An antibody Fv against a Microviridae nonstructural protein

The starting design was a 236-residue antibody Fv, seated against helices, a strand and the C-terminal tail of a nonstructural protein from unclassified Microviridae. The target sequence may represent just one domain of that protein.

Starting design: VH: QVQLVQSGAEVKKPGASVKVSCKASGYNFTNHLINWVRQATGQGLEWMGGMLPKYGDAGYAQKFQGRVTMTTNTAISTAYMELSSLRSEDTAVYYCVRQTNDFEGDYLIVILDPWGQGTLVTVSS VL: QSVLTQPPSASGTPGQRVTISCSGSSSNDDIYDISWYQQLPGTAPKLLIYSTNKRASGVPDRFSGSKSGTSASLAIGGLQSEDEADYYCAAFLLYGEDPWVFGGGTRLTVL

Target: MILQIFSVRDVQAEAFMQPFFAPAIGAALRSLTDAVNDEKHEFSKHSSDYTLYHLGSFDDNTGMVIPEDTPKRIISCLELVMKTTN

Backbone model:
Amino acid sequence: MILQIFSVRDVQAEAFMQPFFAPAIGAALRSLTDAVNDEKHEFSKHSSDYTLYHLGSFDDNTGMVIPEDTPKRIISCLELVMKTTN
Amino acid sequence: QVQLVQSGAEVKKPGASVKVSCKASGYNFTNHLINWVRQATGQGLEWMGGMLPKYGDAGYAQKFQGRVTMTTNTAISTAYMELSSLRSEDTAVYYCVRQTNDFEGDYLIVILDPWGQGTLVTVSS
Amino acid sequence: QSVLTQPPSASGTPGQRVTISCSGSSSNDDIYDISWYQQLPGTAPKLLIYSTNKRASGVPDRFSGSKSGTSASLAIGGLQSEDEADYYCAAFLLYGEDPWVFGGGTRLTVL
Repeated sequence: MILQIFSVRDVQAEAFMQPFFAPAIGAALRSLTDAVNDEKHEFSKHSSDYTLYHLGSFDDNTGMVIPEDTPKRIISCLELVMKTTN
Repeated sequence: QVQLVQSGAEVKKPGASVKVSCKASGYNFTNHLINWVRQATGQGLEWMGGMLPKYGDAGYAQKFQGRVTMTTNTAISTAYMELSSLRSEDTAVYYCVRQTNDFEGDYLIVILDPWGQGTLVTVSS
Repeated sequence: QSVLTQPPSASGTPGQRVTISCSGSSSNDDIYDISWYQQLPGTAPKLLIYSTNKRASGVPDRFSGSKSGTSASLAIGGLQSEDEADYYCAAFLLYGEDPWVFGGGTRLTVL
């Protein structure tokens, strides 16, 4: 199975956070949106400081990591804020 | 029901600033993004930026970075867009619009609805 | 950065089916989702279609959206005189500098 590798860049720290895996962009967006909308999570308070990037892929059958030529910017966490139903 | 009601038309000279207001009603103002979109007379729509009222976070279109500021007063459920260093090509109708996000499974749904009635800003010497 | 291209005009007679296209630039990988808006003269845009093919509340089912390859389409069946308006597509973008881009609009005339 090919997993996609993502990371969130923190503009204030000028650094990429620990990467995470998802089978596709939709799953990554959902997981990140959950973090952005969790009031206890640091992403929710300054969501414009956090940006999602695609870093590459991982084949869990071969163990091969295939990076992007450079990290590819996807979207600001600001755009993932949702109305909470609670 | 859900409404966005904007301030009235404005006439400005080149180099001035304009601040347009957008009063929200019928929903929880702090939990939804507010976007600003403009339309020059007889032309298309252009995204300017958006913001989250709850924390004051904003993101601006690259074209307007440095000239636009978006703010809110959550006590009166009102968003503001201020555009500085006005030029004649800034003559347009300025709309506020609510953005609502949701998911169906892993599919992100992003909706721009409703739109304010628009505010005509005329920049002339 | 994606640019959305629409034909500047379209026309039809009452009862006909009209299709309005919305085409991205050569790189369509940044377009995540397409929505469609109707703008009657002197009024604000009104949401018709979101998520490429889903009708907003209160929109008649003669309006439909679709996507094929690099382009999206709005179809209006059973054309009525009140459908005379400007129509805009919009894309929510991933990988773009801005999250939203709008098409140039299509003026629909009902003859």

Numbering runs sequentially along each chain, and binder residues are marked VH or VL. CDR-H1 lay against target Leu78, Glu79 and Lys83, while CDR-H2 reached target Glu39, the stretch from Ser44 to Ser48, and Val81. CDR-H3 spanned the target helix around Arg30 and the segment from Glu79 to Met82. CDR-L3 ran along the target strand from Lys72 to Ile75.

All structures and outcomes here were computed rather than measured, with each effect drawn from a comparison of predicted interfaces.

1. With VH Gln99→Arg, in CDR-H3, affinity for the target was predicted to increase. The glutamine had formed a hydrogen bond with target Glu79. Arginine made a salt bridge with that residue and also hydrogen-bonded to its backbone. Pairing a positive side chain with the acid probably explained the gain, and the substitution was carried forward.

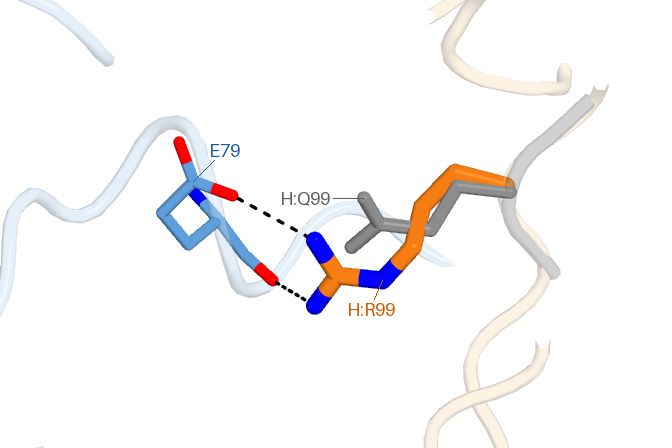
VH Gln99→Arg beside target Glu79, with the old side chain in gray, the new one in orange and the target in blue. Only one of the repeated predictions is pictured each time, with dashes for its possible hydrogen bonds; the description keeps to bonds found in a majority of the models.

2. Under VH Leu33→Asp, in CDR-H1, predicted affinity moved sharply downward. Leucine had rested against target Leu78 and Val81. Aspartate found a salt bridge with target Arg73 but pressed against the like charge of Glu79. The pose shifted, breaking the hydrogen bond from VH Asp57 to target Ser47 and the backbone bond between VL Tyr95 and target Ile74. Repulsion and lost hydrophobic contact probably both contributed, and leucine stayed.

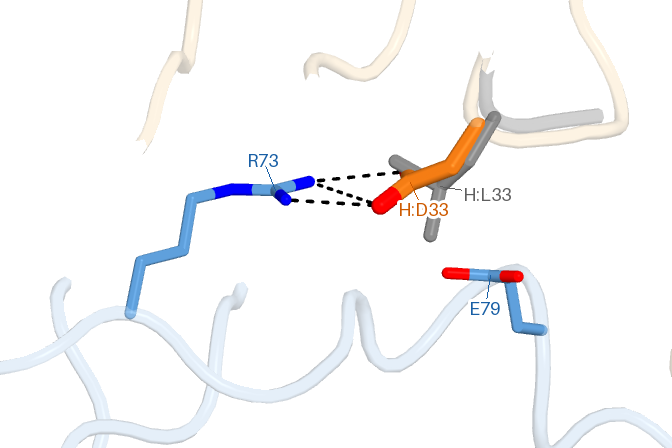
VH Leu33→Asp with target Arg73 and Glu79, the old binder laid onto the new pose.

3. With VH His32→Asn + VL Gly96→Ser swapped in, the design ended up a stronger predicted binder. In CDR-H1, asparagine lay against target Lys83 just as histidine had. In CDR-L3, serine kept the backbone hydrogen bond that glycine had made to target Arg73. These unchanged contacts did not explain the gain, and neither substitution could be credited alone. Both were kept.

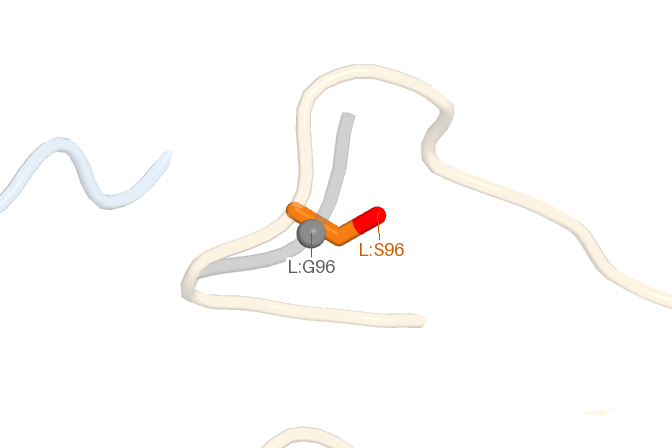
VL Gly96→Ser, with no target residue near enough to be drawn.

4. Once VH Asn101→Lys was introduced in CDR-H3, binding was expected to decrease relative to the best design so far. Asparagine had hydrogen-bonded to the backbone of target Glu79 and Val81 and touched Met82. Lysine instead lay against target Thr33, Leu80 and Val81, with main-chain hydrogen bonds to Lys83 and Thr84, while VH Phe103 lost contact with target Met82. A long, charged side chain may have been a poor fit for these largely nonpolar surroundings. The variant was dropped.

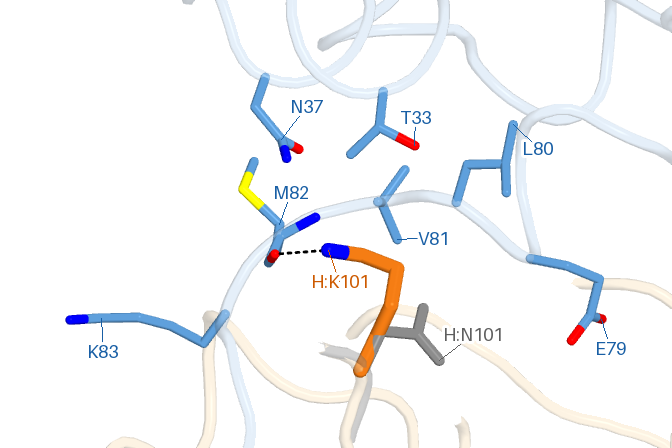
VH Asn101→Lys among target Thr33, Asn37 and Glu79 through Lys83.

5. Our calculations indicated that VL Phe92→Leu, in CDR-L3, disfavored complex formation. The phenylalanine ring had packed against target Ile75, which the smaller leucine only grazed. Hydrophobic character apparently needed enough reach to be useful here, and phenylalanine was retained.

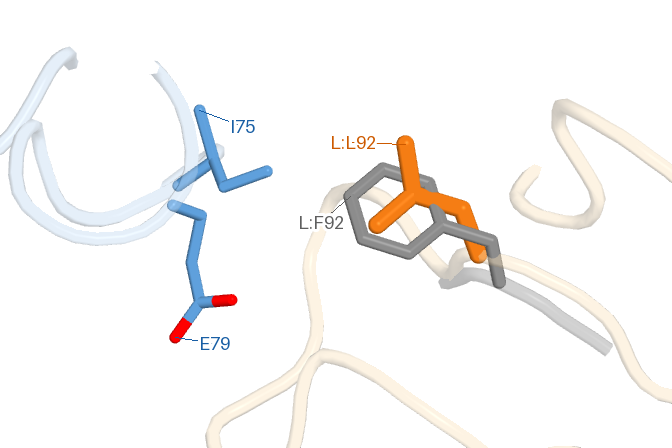
VL Phe92→Leu near target Ile75 and Glu79.

6. Variant VH Asn32→Tyr behaved, in the predictions, as a binder equivalent to the best design so far. Asparagine in this CDR-H1 position had touched target Lys83, whereas tyrosine found no consistent partner. That contact therefore seemed to matter little. Asparagine remained.

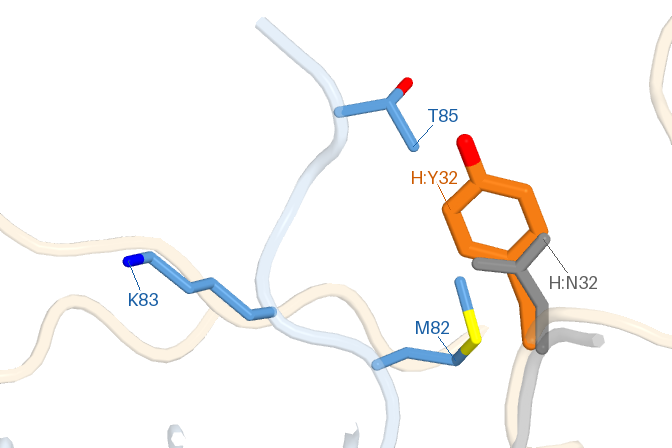
VH Asn32→Tyr with target Met82, Lys83 and Thr85.

7. With VL Leu94→Gly, in CDR-L3, affinity was predicted to fall steeply. Leucine had covered Ile74 and Ile75 on the target strand, and glycine, lacking a side chain, merely brushed Ile74. A new salt bridge between VH Asp106 and target Arg30 did not make up the difference. Uncovering the hydrophobic patch was the likely cause, and leucine was kept.

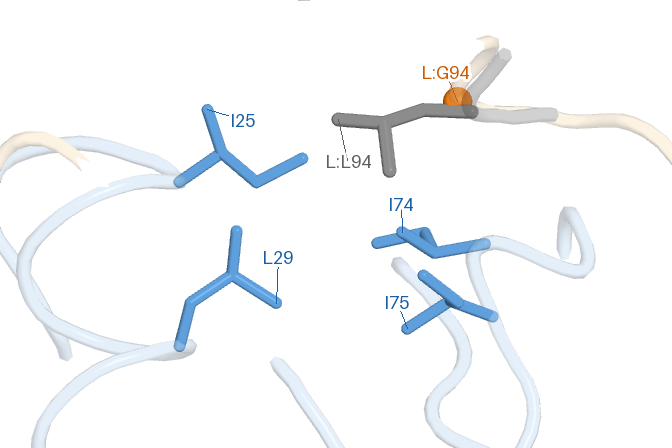
VL Leu94→Gly with target Ile25, Leu29, Ile74 and Ile75.

8. Under VH Ala58→Tyr, in CDR-H2, computed affinity did not move appreciably. Alanine had made only glancing contact with target Ser48 and Leu78, and the much larger ring did no more. The position appeared to lie at the margin of the interface, and it stayed alanine.

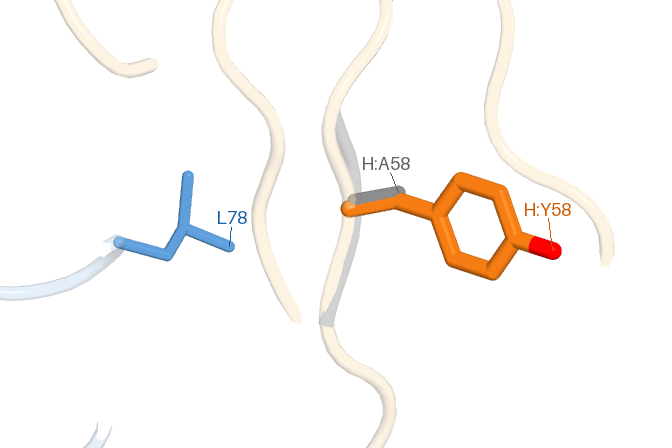
VH Ala58→Tyr near target Leu78.

9. Swapping in VH Asn101→Ile left predicted binding much like that of the best design so far. This CDR-H3 position gave up its hydrogen bonds to the backbone of target Glu79 and Val81 and nestled against Leu80, Val81 and Met82. VH Arg99 picked up a bond to the target Val81 backbone, while VH Phe103 parted from target Met82. Gains and losses plausibly cancelled, and the substitution was not adopted.

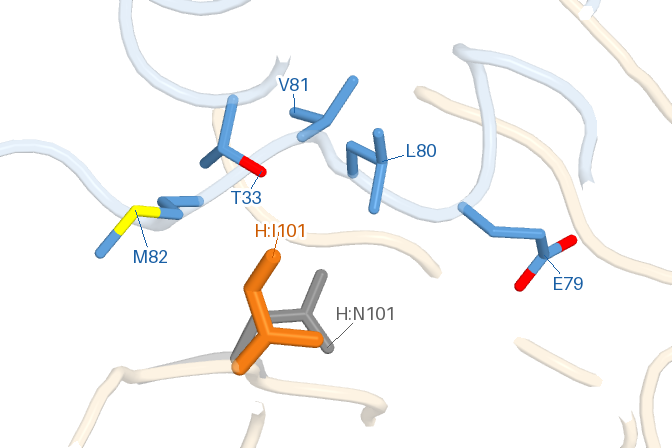
VH Asn101→Ile among target Thr33 and Glu79 through Met82.

10. Once VH Asn31→Phe + VH Asp106→Ala was introduced, binding was expected to weaken. In CDR-H1, phenylalanine still touched target Thr84 but could not supply asparagine's hydrogen bond to it. In CDR-H3, aspartate had contacted target Gly26 and Ala27, and alanine reached only Gly26. Either loss could have been responsible, and neither substitution went forward.

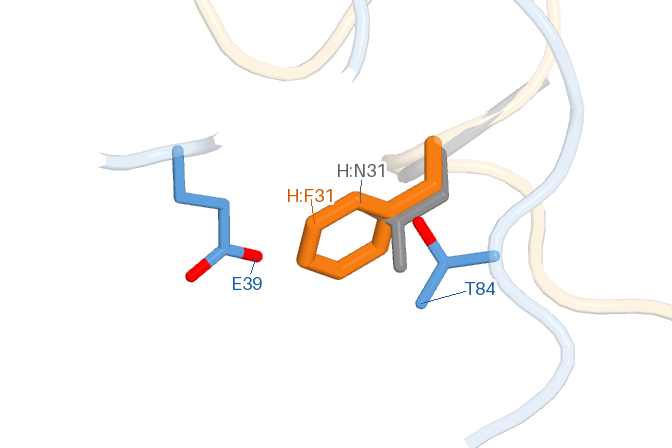
VH Asn31→Phe with target Glu39 and Thr84.

11. Our calculations indicated that VH Tyr55→Gly, in CDR-H2, was roughly neutral toward complex formation. The ring had lain on target Ser44 and Lys45, while glycine held no lasting contact. Nearby, VH Asp57 traded a hydrogen bond to target Ser47 for one to the Ser48 backbone. Covering this polar loop with a ring seemed to add little, though tyrosine stayed in the design.

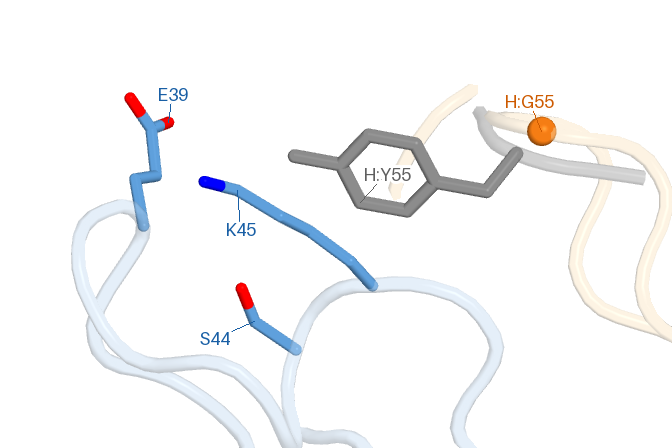
VH Tyr55→Gly with target Glu39, Ser44 and Lys45.

12. Variant VH Leu52→Asn, in CDR-H2, was modelled as an improved binder. Both side chains sat against target Val81. Elsewhere, VH Asp57 gained a hydrogen bond to the backbone of target Ser48, and VH Asn32 lost touch with target Lys83. The compact, polar asparagine may have let the loop settle more favorably, although its own contact did not explain the gain. It was carried forward.

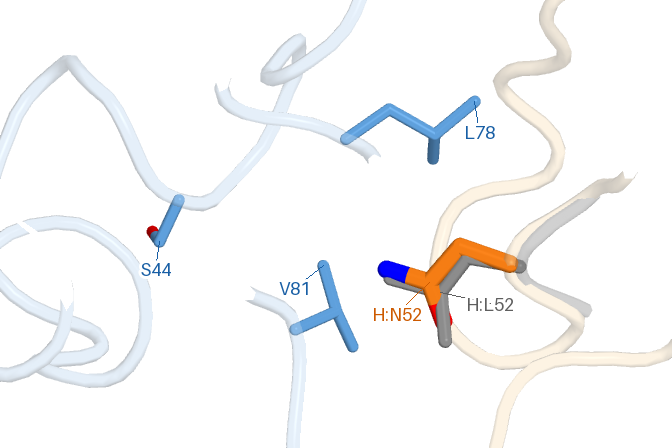
VH Leu52→Asn with target Ser44, Leu78 and Val81.

13. With VL Leu94→Asp + VL Glu97→Tyr, both in CDR-L3, affinity was predicted to decrease greatly. Aspartate left leucine's partners, target Ile74 and Ile75, and touched Ile25 instead. Tyrosine stayed against target Arg73 but replaced glutamate's salt bridge with a backbone hydrogen bond. VL Phe92 also gained contact with target Glu79. The earlier glycine variant suggested that losing the leucine was costly, but the missing salt bridge may have contributed too. Both substitutions were discarded.

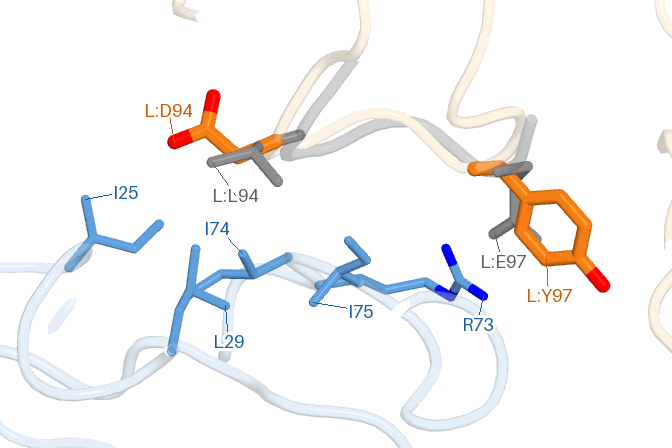
VL Leu94→Asp + VL Glu97→Tyr with target Ile25, Leu29, Arg73, Ile74 and Ile75.

14. Under VH Asn52→Lys, in CDR-H2, modelled affinity moved downward. Lysine kept the contact with target Val81 and added a hydrogen bond to the Ser44 backbone. VH Tyr55 gained a hydrogen bond to target Glu39, while VH Asp57 exchanged its bond to target Ser47 for one to Ser48 and reached Leu78. These contacts offered no clear reason for the decline, though partly burying a charge may have been costly. Asparagine was retained.

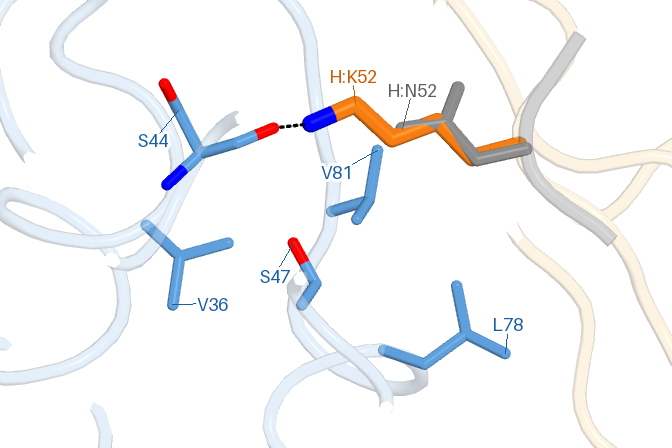
VH Asn52→Lys with target Val36, Ser44, Ser47, Leu78 and Val81.

15. With VH Asn101→Gly swapped into CDR-H3, the design came out a stronger predicted binder. Asparagine's hydrogen bonds to the backbone of target Glu79 and Val81 disappeared, and glycine only skimmed Met82 and Lys83. However, VH Arg99 bonded to the target Val81 backbone, and VH Asp102 gained contact with target Thr84 and a hydrogen bond to the Thr85 backbone. Since the isoleucine variant had gained the same arginine bond without benefit, the difference may have come from glycine giving the neighboring aspartate freedom to reach the tail. The substitution was kept.

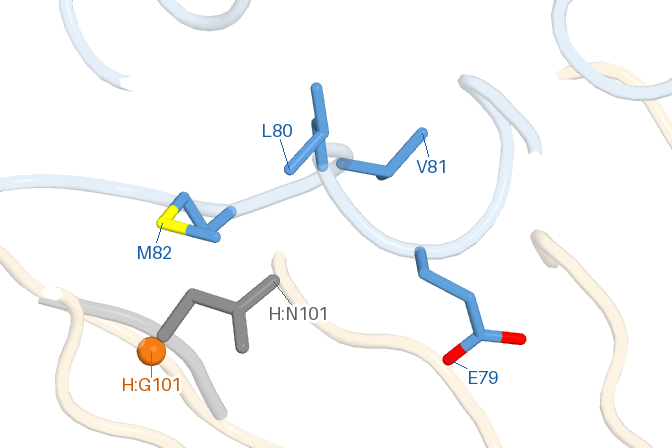
VH Asn101→Gly beside target Glu79, Leu80, Val81 and Met82.

The best design overall combined VH His32→Asn + VH Leu52→Asn + VH Gln99→Arg + VH Asn101→Gly + VL Gly96→Ser. It was predicted to bind far better than the starting design, and its interface was modelled with confidence.

Final design: VH: QVQLVQSGAEVKKPGASVKVSCKASGYNFTNNLINWVRQATGQGLEWMGGMNPKYGDAGYAQKFQGRVTMTTNTAISTAYMELSSLRSEDTAVYYCVRRTGDFEGDYLIVILDPWGQGTLVTVSS VL: QSVLTQPPSASGTPGQRVTISCSGSSSNDDIYDISWYQQLPGTAPKLLIYSTNKRASGVPDRFSGSKSGTSASLAIGGLQSEDEADYYCAAFLLYSEDPWVFGGGTRLTVL

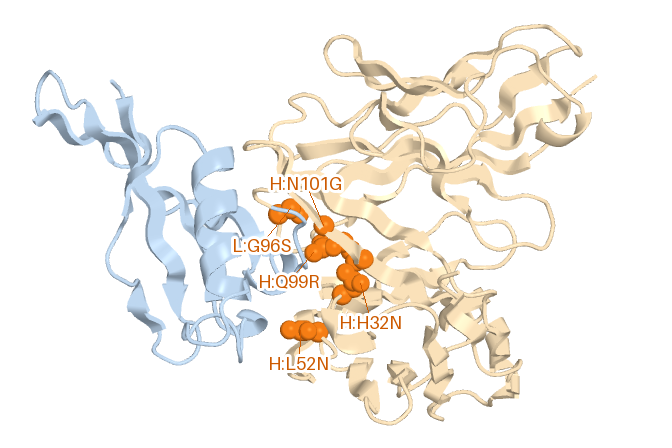
The whole final complex, with the target in pale blue, the binder in pale orange and side chains that differ from the start as orange spheres.

Against this target, the predictions favored substantial hydrophobic side chains on two patches: VL Leu94 and VL Phe92 over target Ile74 and Ile75, and VH Leu33 against target Leu78 and Val81. They also favored arginine at VH 99 to pair with target Glu79, a compact neutral amide at VH 52, and glycine at VH 101, with VH Asp102 engaging the target's tail. VH Phe103 on the target helix, VH Asp57 at target Ser47 and Ser48, and VL Tyr95 along the strand also belonged to the modelled interface, although they were never varied.

Aromatic rings at VH 32, 55 and 58 made little predicted difference. The changes to avoid, according to the predictions, were shrinking VL 92 or VL 94, placing an acid at VH 33 beside target Glu79, and putting lysine at VH 52 or VH 101, even where it brought new hydrogen bonds.